Q: The target is a CYTH domain-containing protein from Bacillaceae: MHQEIEIELKNLLTAAEFATVRAAFGLDDGAFFRQENYYFDTSSFALKEQAAALRIRAKEGRFTLTLKQTRADGSLLETHESITPSEAEALLAGAPLRGTIAVLLSEMGVNPQEVRYFGSLVTDRAEWPHEGGTLCLDHNRYLQREDYELEYEVDHVEAGEKRFLRLLGALGIPRRPAPNKIARFYARKKEMEERR

The starting nanobody, numbered sequentially, is: QVQLQESGGGLVQAGGSLRLSCAASGTLISVLDMGWYRQAPGKQREWVAGIFGSGSTEYADFVKGRFTISRDNAKNTVFLQMNSLKPEDTAVYYCNRDFDIRGSGRNPWGKGTQVTVSS

Predicted complex (target, then binder):
Amino acid sequence: MHQEIEIELKNLLTAAEFATVRAAFGLDDGAFFRQENYYFDTSSFALKEQAAALRIRAKEGRFTLTLKQTRADGSLLETHESITPSEAEALLAGAPLRGTIAVLLSEMGVNPQEVRYFGSLVTDRAEWPHEGGTLCLDHNRYLQREDYELEYEVDHVEAGEKRFLRLLGALGIPRRPAPNKIARFYARKKEMEERR
Amino acid sequence: QVQLQESGGGLVQAGGSLRLSCAASGTLISVLDMGWYRQAPGKQREWVAGIFGSGSTEYADFVKGRFTISRDNAKNTVFLQMNSLKPEDTAVYYCNRDFDIRGSGRNPWGKGTQVTVSS
């Protein structure tokens, strides 16, 4: 288990803009790896209500349970716990959360016993260093939808935004801030339910 | 496909100067973080200088004050101006993308350009 503070900038991309970024940075198919994100919340969406998110990320046979909490300054506090495949299967099947993340949930006023898996999102991601930060190019698939985004992980929000804008401008890509992946997942889920 | 080609090496007497070039194709040099590296016989490749997409530059301590990294976006080329050359600067010099002070460059590497400094 470890914690970190993350400042993450996001830009939605069209498919053509995704291809532009790929070409500019020489990202062939081998630069991409697949991640599966499994999202957890209560039936009342208690984590969403507090601008928090809980997920299991599966990547290359490794599973990480992550609680993201939005801090007052807008940065993210991320708490990570490596879990075994058996533990991941149990959580997906409805086993109660335990350990440090369960304690953190209780401290937020969220009953860990009420938190359940509710949906998944697949990402094909490439990541590389840029100007002291990390760029991530994502192709996401979820709920019969796909989207594309460029993420920039930085240590200072103001300097990071300037660097991000300069890069986007050089590539001819307009700044399109985006909700995070789970927020887009929720919006799509609501959209599909309203079409019934 | 991004491709980088080094040139400008040669034989020079100690105290002399050389200008290395790194020509890029398949992308715009202005978006890349670029670095120069060198490898002497029997030694590990080491970072020499870097230029970020922003134009900010960084130098290894052993070349500071003697070498200058720059770029010409119209020529899509990064340069390393090497002054006050010493015999210990003798090495094959490489450019590479995704420069990161913490990192050691990104595969694949080019053929490089040989710099030989005679005493």

All structures and effects discussed here come from computation, not experiment.

What does Asp98Trp do in the nanobody's CDR3?

A: Predicted affinity decreases. In the parent, here the starting design, Asp98 rests against the target's Pro129. The mutant has no reliable binding pose, which suggests that the large indole ring does not fit there.

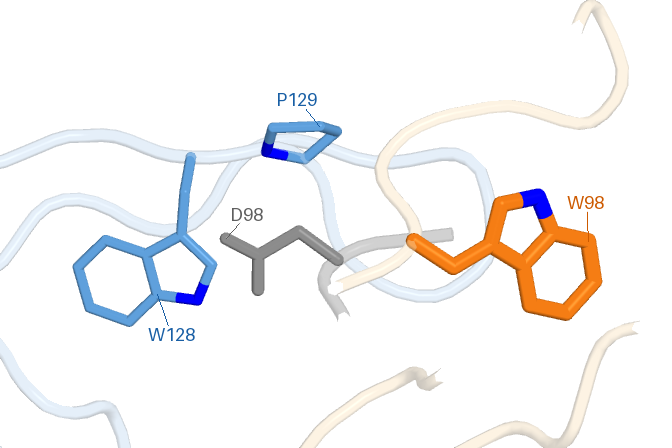
Asp98Trp is shown near Trp128 and Pro129, with the old side chain gray, the new one orange and target residues blue. In every panel, a dashed line is a polar contact in that particular model; a bond that most other predictions lack is treated as absent in the text.

Q: What about Ser54Lys in CDR2?

A: The calculation disfavors it. Ser54 hydrogen-bonds to the target's Glu131 through both backbone and side chain, and lies against its Arg166. Lysine leaves the pose uncertain. Although it could pair with glutamate, it removes the short hydroxyl and may bring positive charge too near the arginine.

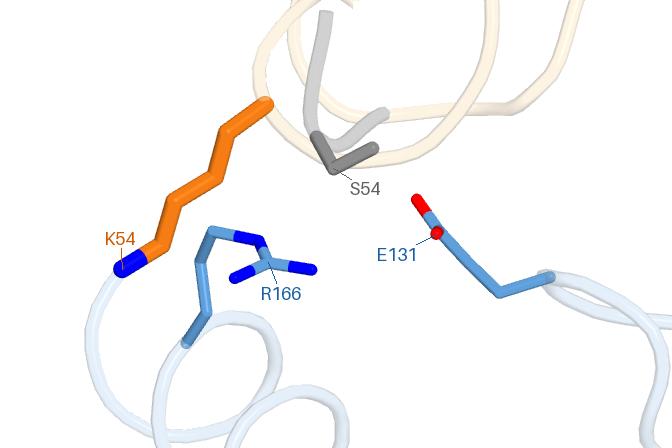
Ser54Lys is overlaid on the parent's pose beside target Glu131 and Arg166.

Q: And Asp33Tyr/Phe52Arg?

A: This pair lowers predicted affinity. Asp33, in CDR1, contacts the target's His130 and hydrogen-bonds to the backbone of Glu131, despite their like charges. Phe52, in CDR2, leans on that same glutamate. No dependable pose emerges, and the two effects cannot be separated here.

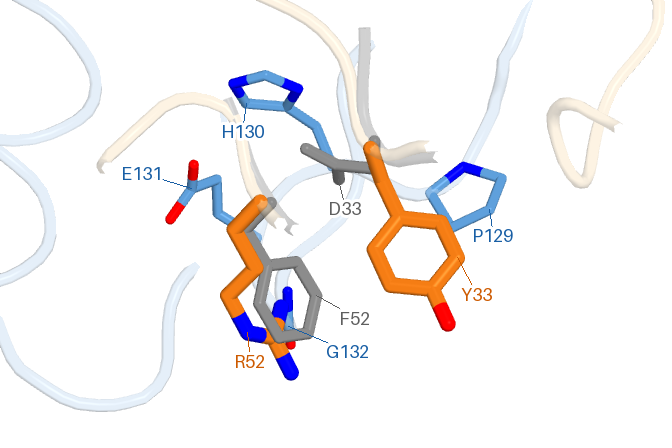
Asp33Tyr/Phe52Arg is overlaid on the parent's pose near target Pro129, His130, Glu131 and Gly132.

Q: How does Gly53Leu fare?

A: It is disfavored. The backbone of Gly53, in CDR2, hydrogen-bonds to the target's Glu131. With leucine the complex cannot be modelled convincingly, perhaps because a bulky hydrophobic group crowds this polar contact.

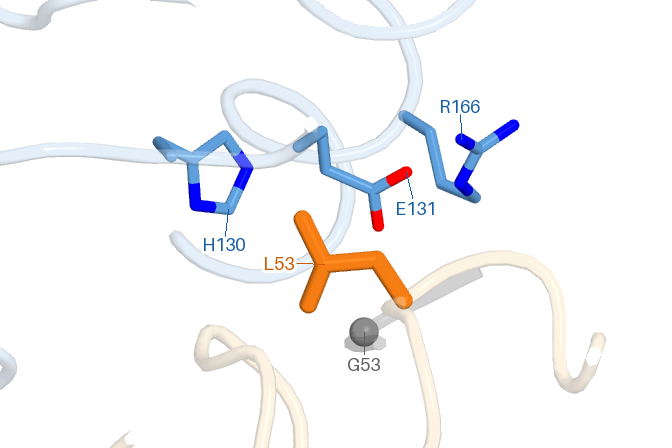
Gly53Leu is overlaid on the parent's pose near target His130, Glu131 and Arg166.

Q: What happens with Phe99Ile in CDR3?

A: Predicted affinity falls. Phe99 has no consistent contact with the target, so contacts do not explain why the pose becomes unreliable. The ring might support the loop's shape.

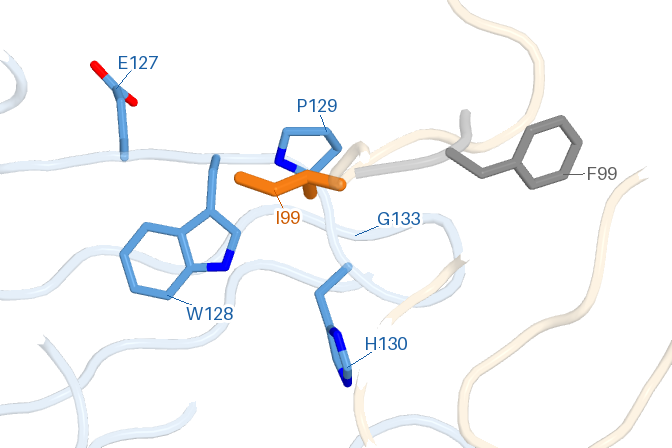
Phe99Ile is overlaid on the parent's pose near target Trp128, Pro129 and His130.

Q: What about Asp33Tyr alone?

A: The calculation disfavors it, and again gives no trustworthy pose. This change therefore hurts even without Phe52Arg. Asp33's fit against the target's His130 and its bond to the Glu131 backbone seem worth more than relieving the charge repulsion with a large ring.

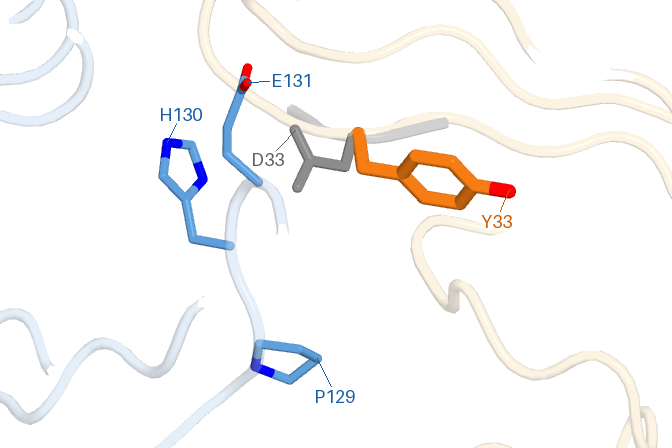
Asp33Tyr is overlaid on the parent's pose beside target Pro129, His130 and Glu131.

Q: And Leu32Ile in CDR1?

A: Predicted affinity decreases. Leu32 makes a hydrophobic contact with the target's Phe25, whereas the mutant's placement is uncertain. Isoleucine is the same size but branches nearer the backbone, so shape probably matters here.

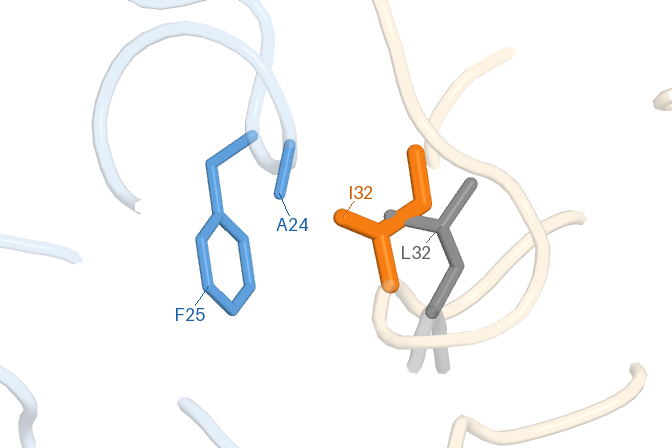
Leu32Ile is shown beside target Ala24 and Phe25.

Q: What does Phe52Tyr do?

A: Predicted affinity increases, and this mutant becomes the parent. Tyrosine lies against the target's Glu131 just as phenylalanine did. Its hydroxyl may suit the polar surroundings, but no new hydrogen bond appears to account for the gain.

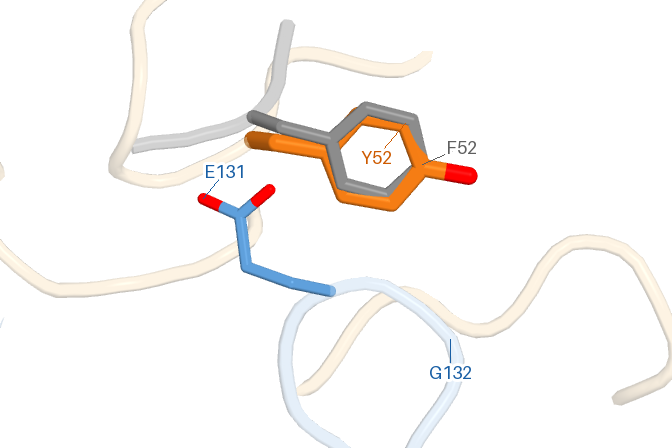
Phe52Tyr is shown beside target Glu131 and Gly132.

Q: How does Leu28Met/Phe99Ile compare with that parent?

A: It is strongly disfavored. In this parent, Leu28 of CDR1 sits against the target's Ala24, with a hydrogen bond between their backbones, while Phe99 just grazes Pro129. The mutant has no reliable pose. Since Phe99Ile was already unfavorable alone, methionine's share is unknown.

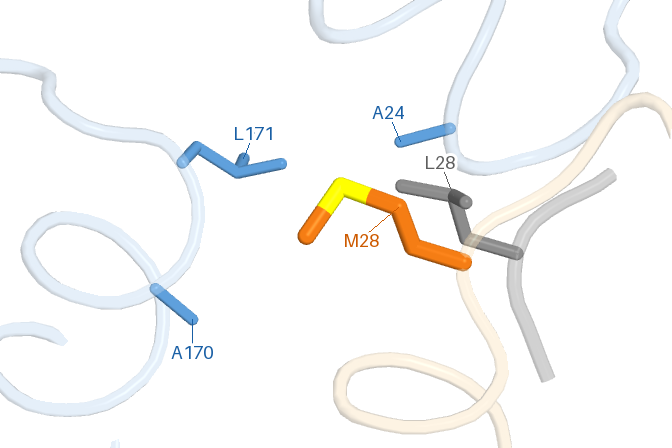
Leu28Met is shown near target Ala24, Ala170 and Leu171.

Q: What about Ser54Ile?

A: Predicted affinity drops sharply, and the pose becomes doubtful. Isoleucine cannot reproduce serine's side-chain hydrogen bond to the target's Glu131, and it adds bulk beside Arg166. Together with the lysine result, this suggests that the position needs a small polar residue.

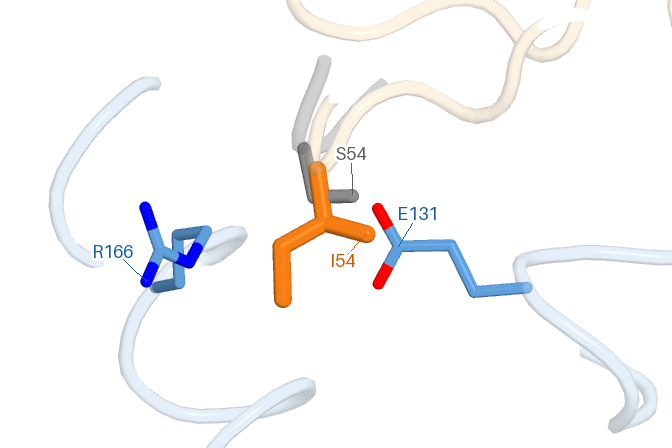
Ser54Ile is shown beside target Glu131 and Arg166.

Q: And Gly26His/Arg97Glu?

A: The calculation strongly disfavors the pair. The nanobody's Gly26, in CDR1, only brushes the target's Ala23 and Gly26. Arg97, in CDR3, hydrogen-bonds to the target backbone at Phe25 and Gly26. No convincing pose remains. Glutamate cannot donate hydrogen bonds as arginine does, a plausible cause, though histidine may also contribute.

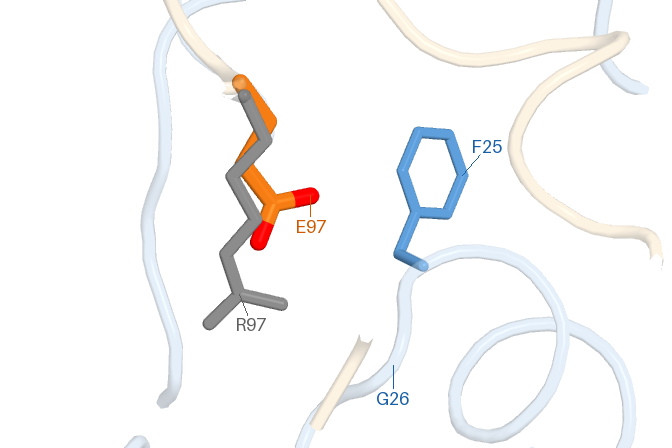
Arg97Glu is overlaid on the parent's pose beside target Phe25 and Gly26.

Q: What happens with Asp33Leu/Tyr52Asp?

A: There is a large decrease in predicted affinity, with no dependable pose. Leucine lacks the polar group with which Asp33 bonds to the target's Glu131 backbone. Aspartate at 52 replaces the ring resting on that glutamate with a like charge. Either could be responsible.

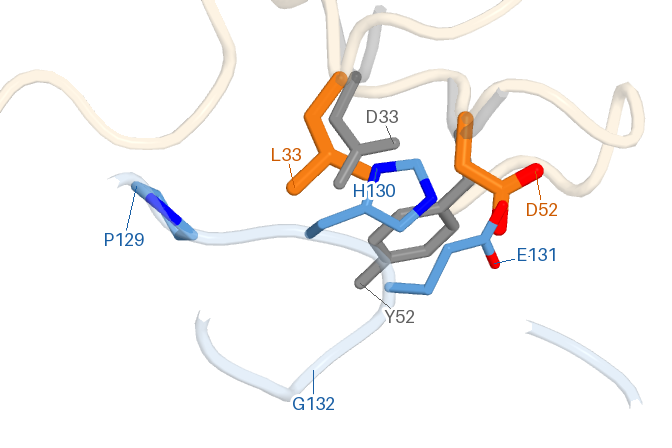
Asp33Leu/Tyr52Asp is overlaid on the parent's pose near target Pro129, His130, Glu131 and Gly132.

Q: How does Leu28Ile/Gly105Asn fare?

A: The calculation favors it, and both changes pass into the new parent. The contacts do not explain why. Ile28 gives up Leu28's steady contact and backbone bond with the target's Ala24, and the nanobody's Val31 loses contact with Ala24 and Phe25. Position 105, in CDR3, has no lasting target contact before or after. Neither change can be credited individually.

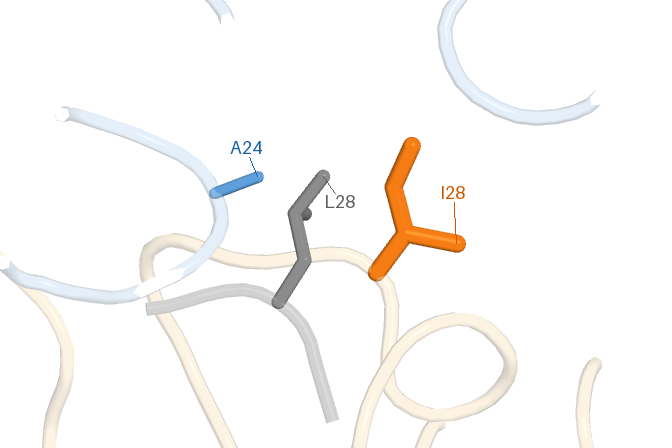
Leu28Ile is shown near target Ala24.

Q: What about Gly53Ser?

A: Predicted affinity rises, so this mutant becomes the parent. Ser53 keeps the backbone hydrogen bond to the target's Glu131 and now also nestles against that residue. There seems to be room for a small polar side chain where leucine, in an earlier parent, was unfavorable.

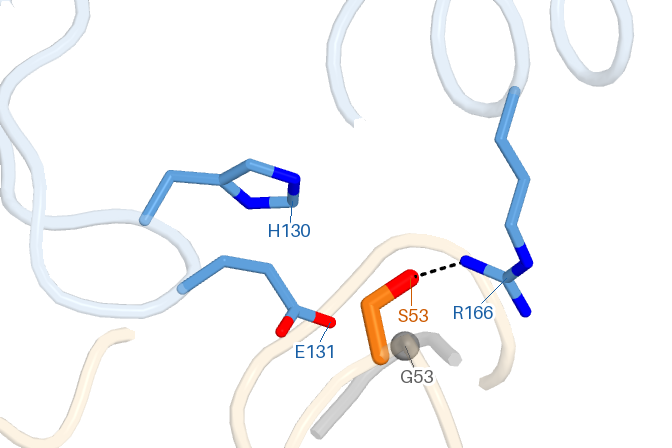
Gly53Ser is shown near target His130, Glu131 and Arg166.

Q: What does Asp98Trp do in this parent?

A: It is strongly disfavored. Asp98 now rests against the target's Trp128 as well as Pro129, and tryptophan again leaves the pose uncertain. An aromatic neighbor on the target is apparently no help, probably because space is limited.

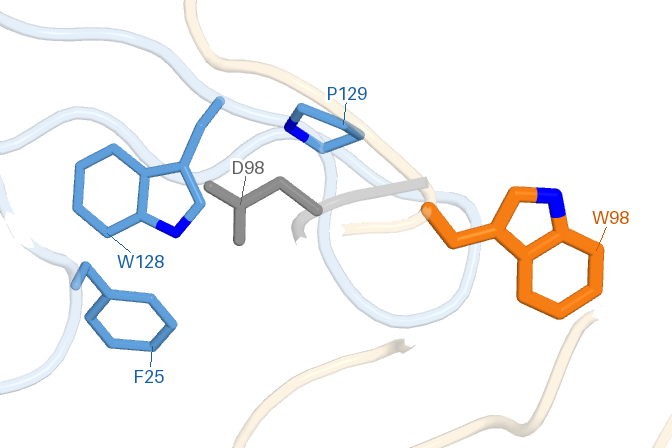
Asp98Trp is overlaid on the parent's pose near target Phe25, Trp128 and Pro129.

Q: And Ile101Pro in CDR3?

A: Predicted affinity is essentially unchanged, and the parent is kept. Neither isoleucine nor proline contacts the target consistently, which may be why the swap is tolerated.

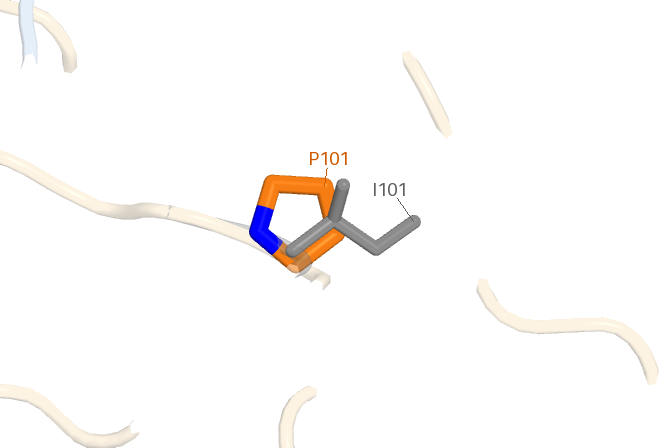
Ile101Pro is shown with no target residue close enough to be drawn.

Q: Which design is best overall?

A: The one carrying Leu28Ile/Phe52Tyr/Gly53Ser/Gly105Asn. The calculation favors it strongly over the start, although confidence in its modelled interface is only moderate.

Its sequence is: QVQLQESGGGLVQAGGSLRLSCAASGTIISVLDMGWYRQAPGKQREWVAGIYSSGSTEYADFVKGRFTISRDNAKNTVFLQMNSLKPEDTAVYYCNRDFDIRGSNRNPWGKGTQVTVSS

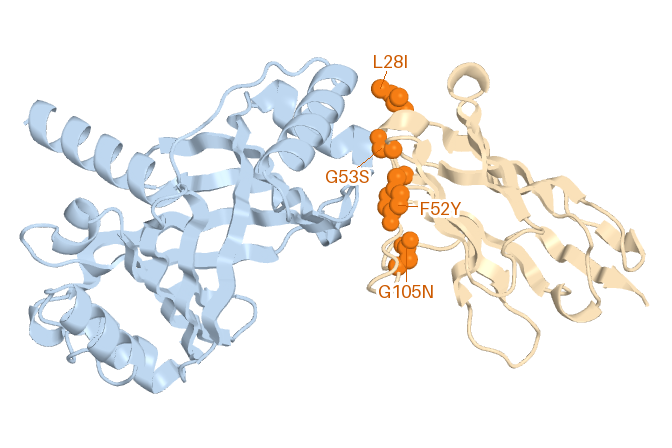
The whole final complex is shown with the target pale blue, the nanobody pale orange and the side chains that differ from the start as orange spheres.

Q: What does this target want from a binder?

A: The predictions favor a close fit around the target's loop residue Glu131. On the nanobody, that means tyrosine at 52 to lie against it, small polar serines at 53 and 54 to hydrogen-bond with it, and Asp33 to reach its backbone and the neighboring His130. Along the adjoining strand, Asp98 contacts the target's Trp128 and Pro129, and Asp100 also meets Pro129.

On the target's helices, the predictions favor keeping the nanobody's Leu32 against Phe25. The best model also has Val31 against Leu167, and hydrogen bonds from Thr27 and Arg97 to the backbones of Ala24 and Phe25, respectively. None of those three nanobody residues was changed alone, so their importance is less certain.

The predictions argue against tyrosine at 33, leucine at 53, lysine or isoleucine at 54, and tryptophan at 98, all bulkier than the residues they replace. They also disfavor isoleucine at 32 and at 99. Around Glu131, they favor small additions that preserve the existing contacts.